Scientist: The target is bacterial large ribosomal subunit protein bL21: MFAVIRTGGKQYRVAKDDVIVVEKLAGKEGSAVTFKDVVMSGDGSAVKVGKDLAGLTVTGKLVKTEKGDKVVVFKKRRRNTYRRRRGHRQEESHVQITAIGGQK

The starting binder is this nanobody, numbered sequentially along the chain: QVQLVESGGGVVQPGRSLRLSCAASGFTSDDYLMGWYRQAPGKQRELVAYIYSSHRSGRYADSVKGRFTISRDNSKNTMYLQMNSLKPEDTAVYYCARRDSDPYSHTYWGQGTQVTVSS

Predicted structure:
């Protein structure tokens, strides 16, 4: 069973036990996270969308929130800022998916 | 055809070490997350450690911090889990997992390798 959730302006296909990386979520590490913006769900060839989702949610555990860029050395600004502004360090949340709506 | 193959499991005494390997083949992305999960009898599968392809250090479950180390050898497409100071509660089937960063990706799972820590 999978779902497609929308968070942080992006969509993610998820199944139980997946670890996904999304735009920063509120909460402390170890806390539960609920994704209510579910675009679709499926189990094999059966797909549900729209009202057929019946308020289905996806739950997860917030594993970590941190700066998401690669190992990037910060660069100081210079007169030409585009090349020197590499690696905007956006905070990201790592979420382990624990359940998709009802049980499968 | 993508594949993940775990190896390095076995039976060891408490306090000993094991090194698990996960050989990946058939994957074409260089932007991914890989990790180790474990499942003990009668328990849910739990995340043990994971690492991004772009990061040098991993993240760990509290129960294994300071004892386990995840690492990668990109030249061999292989991920490792060094397990030191093993305890009976580390007994489980250990699974390698990989998810590419594409939002519509899914997690690929290895078949698992048994680790048993007992006297």
């Amino acid at each position: 069973m999978f779902a497609v959730i929308r968070t942080g302006g992006k969509q993610y296909r998820v199944a139980k036990d997946d670890v996904i990386v999304v735009e920063k979520l509120a909460g402390k590490e170890g806390s539960a996270v609920t994704f209510k913006d579910v675009v679709m769900s499926g189990d094999g060839s059966a797909v549900k969308v729209g009202k057929d989702l019946a308020g289905l949610t996806v739950t997860g555990k917030l594993v970590k929130t941190e700066k998401g860029d690669k190992v990037v050395v910060f660069k100081k600004r210079r007169r030409n800022t585009y090349r020197r502004r590499r690696g905007h360090r956006q905070e990201e949340s790592h979420v382990q998916i624990t359940a998709i709506g009802g049980q499968k | 055809q993508v594949q993940l193959v775990e190896s390095g499991g076995g039976v060891v005494q408490p306090g000993r070490s094991l090194r698990l390997s996960c050989a990946a083949s058939g994957f074409t992305s260089d932007d991914y997350l890989m990790g180790w999960y474990r499942q003990a009898p009668g328990k849910q599968r739990e995340l043990v450690a994971y690492i991004y392809s772009s990061h040098r250090s991993g993240r760990y479950a509290d129960s294994v911090k300071g004892r386990f180390t995840i690492s990668r050898d990109n030249s061999k497409n292989t991920m490792y889990l060094q397990m030191n100071s093993l305890k009976p509660e580390d007994t489980a089937v250990y699974y390698c997992a990989r998810r590419d960063s594409d939002p519509y990706s899914h997690t690929y799972w290895g078949q698992g390798t048994q680790v048993t820590v007992s006297s």

Colleague: Every structure and binding outcome here is computed rather than measured.

Scientist: What does the binder change R99I do?

Colleague: R99, in CDR3, forms a salt bridge with target D18 and a hydrogen bond to the backbone of target R13. Isoleucine brings a large predicted loss, and the binder can't be placed reliably. Its hydrocarbon side chain can make neither interaction, which is probably why. The starting design remains the current lead.

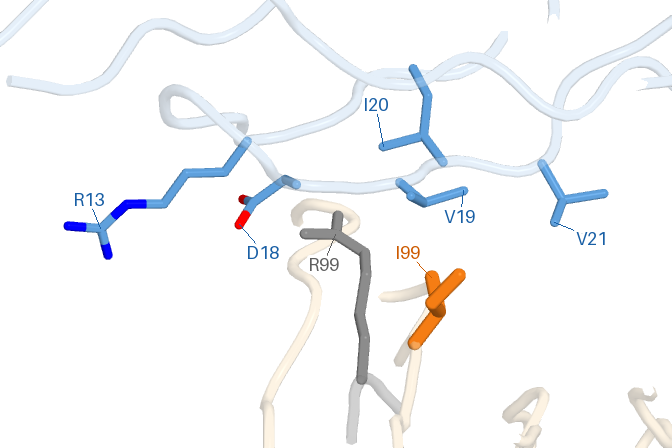
R99I is shown near target R13, D18 and V19, with the old side chain gray, the new one orange and target residues blue. Throughout, dashed lines are the polar contacts of just the one model drawn; the discussion ignores those that don't recur across predictions.

Scientist: And H106E, in the same loop?

Colleague: H106 only grazes target R13. Predicted binding is essentially unchanged, so the change isn't kept. The glutamate lies against R13 and forms a salt bridge, but exposed charge pairs often barely repay the cost of shedding water.

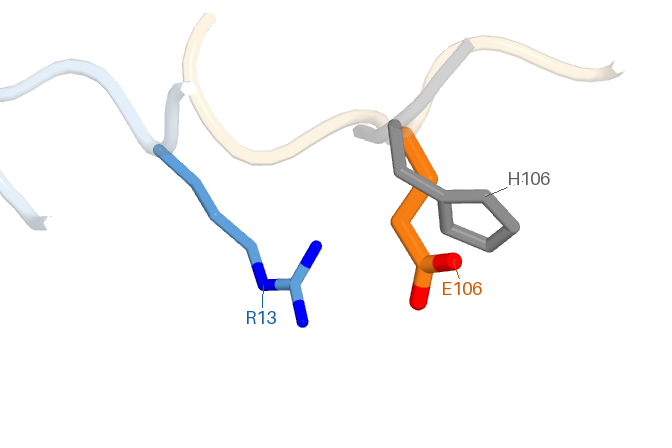
H106E is shown beside target R13.

Scientist: What about S53D, S54R and R99S together?

Colleague: The two CDR2 serines have no lasting target contacts, while R99 holds target R13 and D18. The variant is a predicted loss. R54 gains a backbone hydrogen bond with target D69 and a salt bridge with E92, but S99 only brushes target V19, and binder R59 lets go of target K64 and E66. Removing R99 is a plausible cause, though the changes aren't separated here.

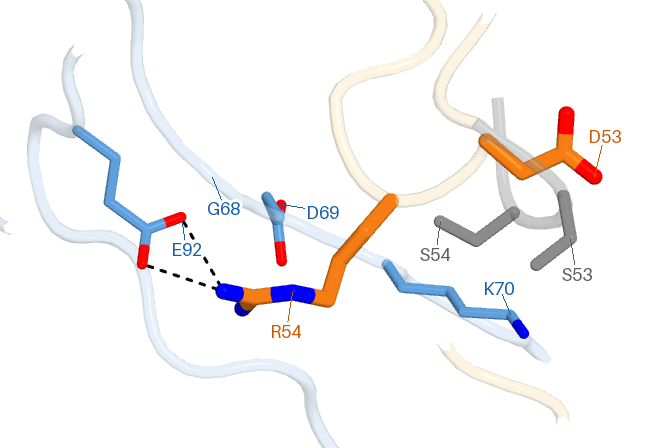
S54R and S53D are shown with target G68, D69, K70 and E92.

Scientist: Suppose only S54 changes, as S54W.

Colleague: That serine has no regular partner, and tryptophan leaves the prediction level. The ring rests on target K70 and binder L47 reaches target Q96, apparently adding little. Serine stays.

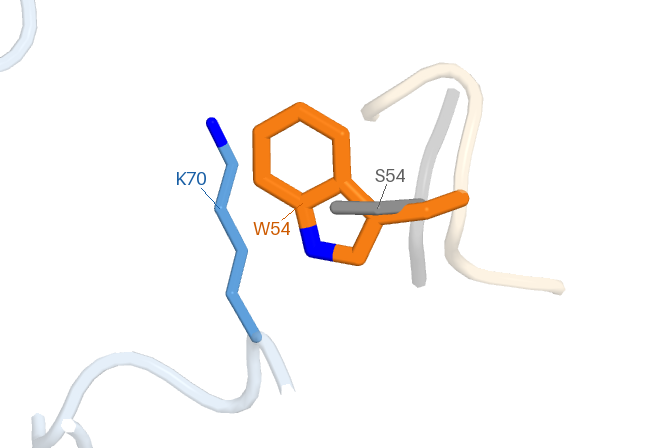
S54W is shown next to target K70.

Scientist: How does P103Q fare?

Colleague: P103, in CDR3, makes a backbone-to-backbone hydrogen bond with target R13. There is neither a predicted gain nor a loss, so proline is retained. Glutamine packs against target Q11, perhaps offsetting the disappearance of that bond and of binder W109's contact with target D17.

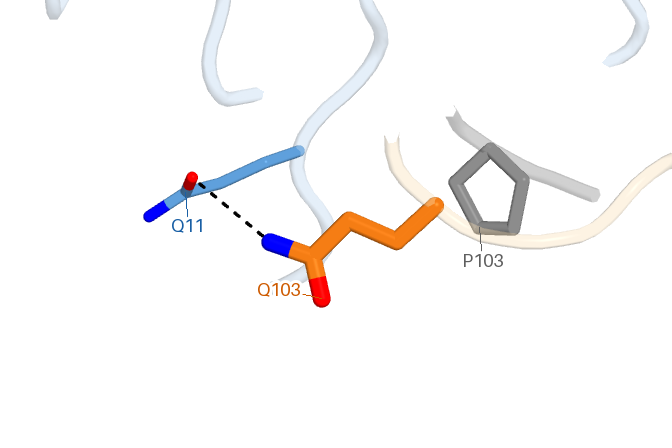
P103Q is shown with target Q11.

Scientist: What happens with Y50G?

Colleague: Y50, in CDR2, sits against target V63 and H94 and hydrogen-bonds to H94. The predicted loss is large, with no dependable binding pose. Glycine removes the whole side chain, probably leaving a gap over those strand residues.

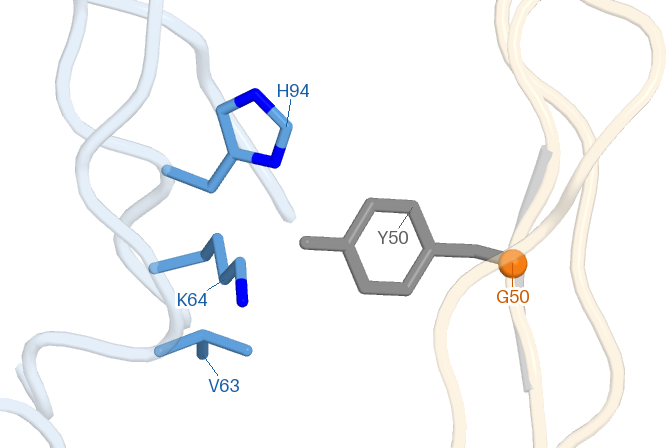
Y50G is overlaid on the earlier design's pose, near target V63, K64 and H94.

Scientist: And Y104L, back in CDR3?

Colleague: Y104 packs against target V4 and Q11 and hydrogen-bonds to Q11. Leucine gives a predicted gain, and this variant becomes the current lead. It gives up V4 and the hydrogen bond but contacts both Q11 and Y12, suggesting that a compact, nonpolar side chain fits this target strand better.

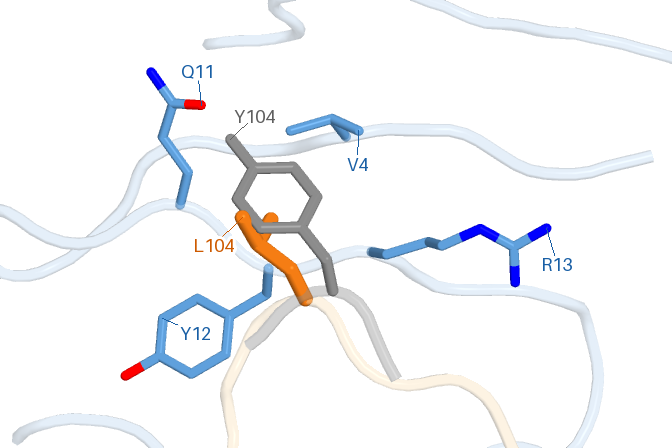
Y104L is shown among target V4, Q11, Y12 and R13.

Scientist: From there, what do P103G, L104Y and H106E do together?

Colleague: In the current lead, P103 rests on target Y12 and bonds to the R13 backbone, L104 covers target Q11 and Y12, and H106 leans on target R13. The result is a predicted loss. G103 keeps the backbone bond, E106 pairs with R13, and binder H55 picks up target E66 and D69, but Y104 merely skims R13. Lost packing on Q11 and Y12 may be responsible, though no single change can be blamed.

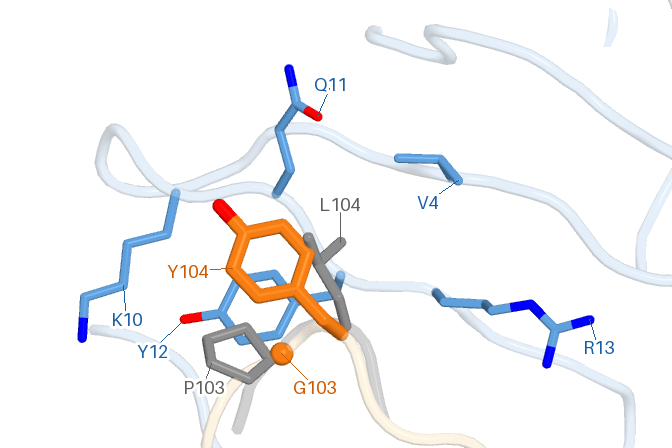
P103G and L104Y are shown with target V4 and K10 through R13.

Scientist: What about P103S alone?

Colleague: Proline supplies that Y12 packing and R13 backbone bond, and replacing it brings a predicted loss. Serine keeps both and adds a hydrogen bond to the backbone of target Q11. However, binder L104 leaves Y12, and binder Y52 stops packing on target H94. Proline's rigid ring may shape the loop to seat the leucine, which could explain why glutamine is tolerated when tyrosine is next door.

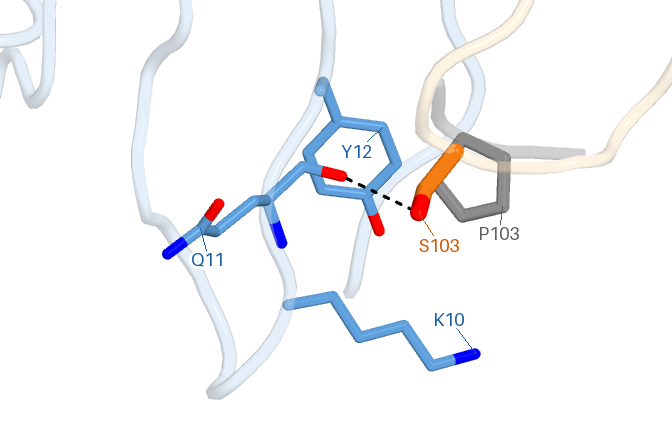
P103S is shown beside target K10, Q11 and Y12.

Scientist: How does Y50R compare with the current lead?

Colleague: It replaces the ring lying on target V63 and H94, along with its hydrogen bond. A large loss is predicted, and no trustworthy pose emerges. A flexible, charged chain seems a poor substitute for a flat ring on this partly nonpolar patch.

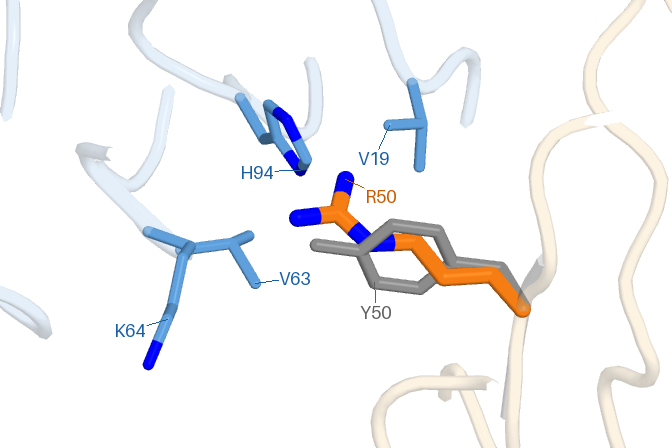
Y50R is overlaid on the earlier design's pose, near target V19, V63, K64 and H94.

Scientist: What comes of combining H55R, S57E and H106E?

Colleague: In CDR2, H55 lightly touches target E66 and D69, and S57 has no steady partner. H106 lies against target R13. Together they yield a predicted gain, and all three enter the current lead. R55 forms salt bridges with E66 and D69 and hydrogen-bonds to the backbone of target K67. E57 finds no stable contact, and E106 hardly reaches R13. Arginine plausibly suits that acidic patch, but the credit belongs to the set.

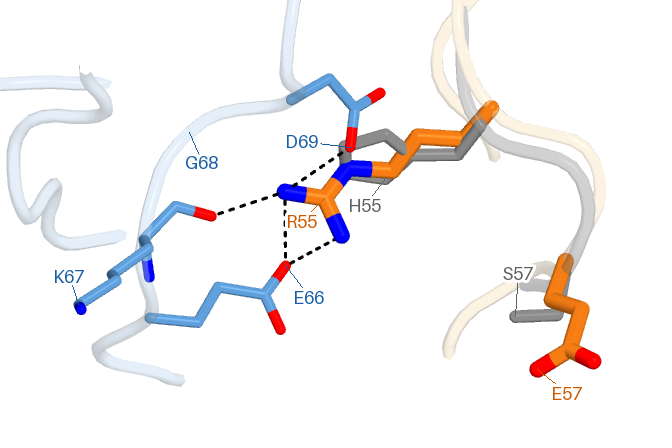
H55R and S57E are shown with target E66, K67, G68 and D69.

Scientist: Then what does R55N do?

Colleague: It takes away the arginine engaging target E66, K67 and D69. Predicted binding holds about steady, and R55 stays. Asparagine makes no persistent contact, so those salt bridges appear dispensable and can't by themselves explain the preceding gain.

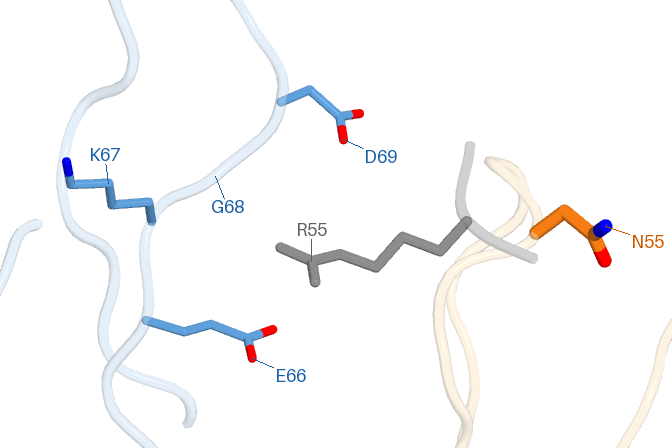
R55N is shown near target E66 through D69.

Scientist: And L104Y on its own?

Colleague: Leucine is seated on target Q11 and Y12. Returning to tyrosine is a predicted loss. It packs against Q11 and hydrogen-bonds to it but misses Y12, again suggesting that the leucine's fit is worth more than that bond.

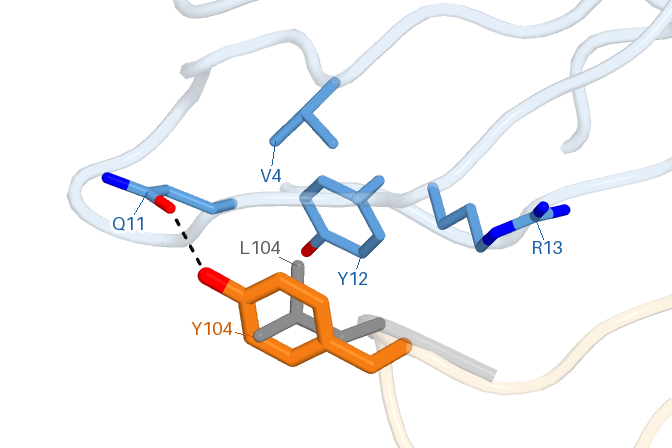
L104Y is shown with target V4, Q11, Y12 and R13.

Scientist: What does P103Y give?

Colleague: Here too, proline touches target Y12 and bonds to the R13 backbone. Tyrosine produces a large predicted loss. It preserves both contacts and adds packing and a hydrogen bond with target K10, yet binder L104 comes off Y12. As with serine, the new contacts seem to come at the neighbor's expense.

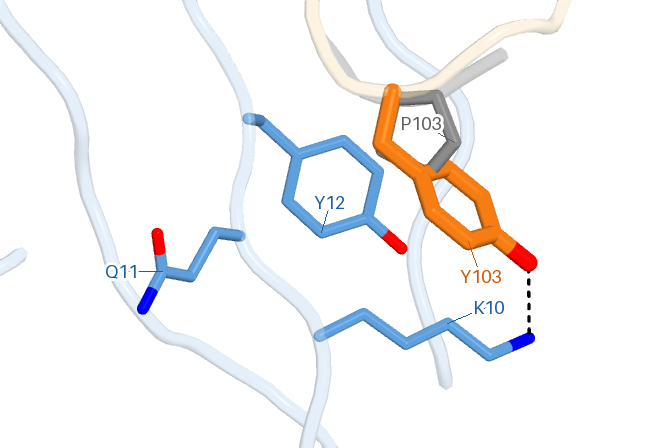
P103Y is shown beside target K10, Q11 and Y12.

Scientist: How about L104H?

Colleague: Exchanging the leucine on target Q11 and Y12 for histidine leads to a large predicted loss. Histidine packs on neither and only brushes target R13. A polar ring probably can't reproduce the leucine's nonpolar fit.

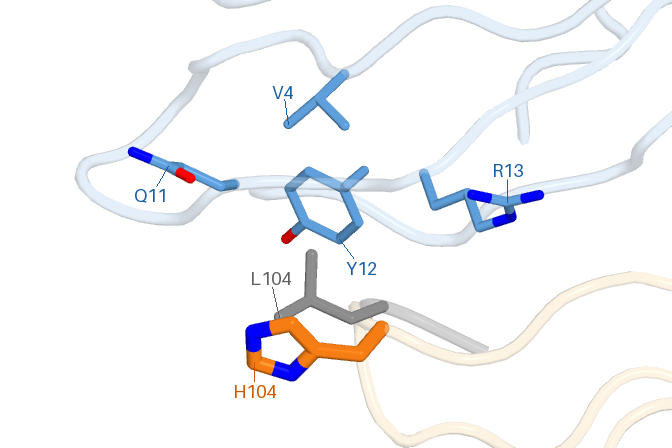
L104H is shown among target V4, Q11, Y12 and R13.

Scientist: What is the effect of Y50F?

Colleague: Tyrosine covers target V63 and H94 and hydrogen-bonds to H94. Removing just its hydroxyl causes a predicted loss, milder than with glycine or arginine. Phenylalanine keeps the packing without the bond, and a new salt bridge from binder R55 to target E92 doesn't compensate. Both ring and hydroxyl appear to contribute.

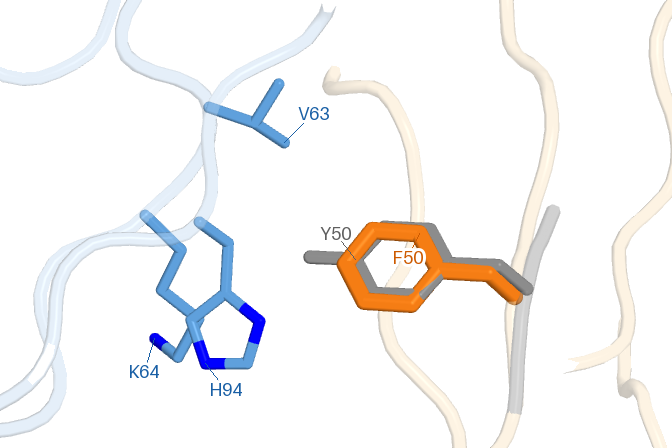
Y50F is shown with target V63, K64 and H94.

Scientist: And nearby, Y52L?

Colleague: In the current lead, Y52 lies against target V21 and H94 and hydrogen-bonds to H94. The variant shows a predicted gain and takes over as the current lead. Leucine only grazes those residues, while binder L47 picks up target Q96 and binder R99 picks up target I20. A smaller side chain may let the rest settle, but the local contacts don't explain the result.

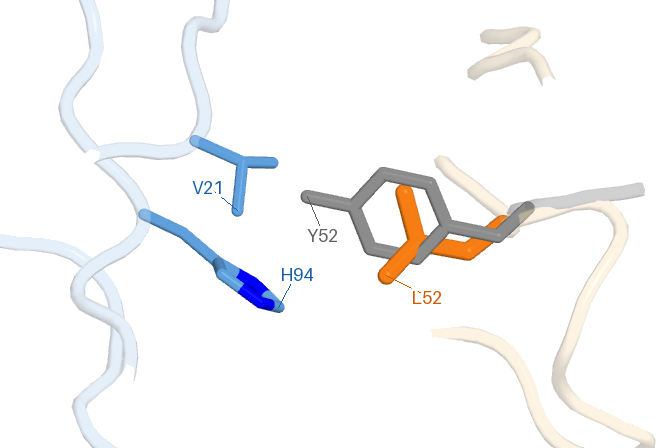
Y52L is shown beside target V21 and H94.

Scientist: What happens with R59Y?

Colleague: R59, in CDR2, forms a salt bridge with target E66 and lies against target K64, close to its like charge. The prediction is about even, so arginine stays. Tyrosine contacts target K64, E66 and H94 and hydrogen-bonds to E66. Added packing and relief from repulsion may balance the missing salt bridge.

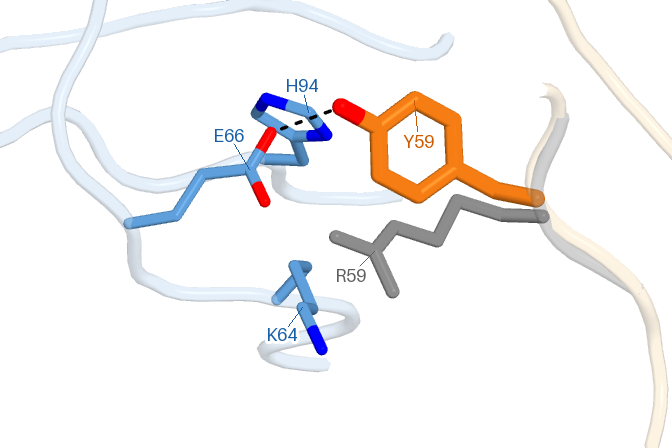
R59Y is shown with target K64, E66 and H94.

Scientist: Which design ranks highest overall?

Colleague: The one carrying Y52L, H55R, S57E, Y104L and H106E, a large predicted gain over the start with a confidently modelled interface: QVQLVESGGGVVQPGRSLRLSCAASGFTSDDYLMGWYRQAPGKQRELVAYILSSRREGRYADSVKGRFTISRDNSKNTMYLQMNSLKPEDTAVYYCARRDSDPLSETYWGQGTQVTVSS

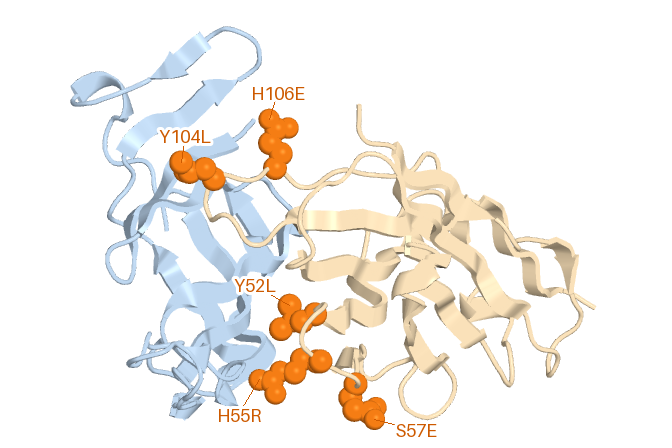
The whole final complex is shown with the target pale blue, the binder pale orange and side chains that differ from the start as orange spheres.

Scientist: So what does this target want from a binder?

Colleague: The predictions favor tyrosine at binder position 50, offering a ring to target V63 and H94 and a hydroxyl to H94, and arginine at 99, holding target D18 and the R13 backbone. They favor proline at 103 followed by leucine at 104, fitted along target Q11 to R13, and leucine over tyrosine at 52. Binder Y37, R45 and W109 surround target D17, binder L33 and L47 cover target V19, and binder T107 bonds to target D18, though no variant tests those positions.

Binder R55, E57 and E106 are favored as a group, while positions 54, 55, 59 and 106 each tolerate another side chain. The predictions argue against replacing binder Y50 or R99, putting tyrosine or histidine at 104, or adding hydrogen bonds at 103 at the cost of L104's packing on target Y12.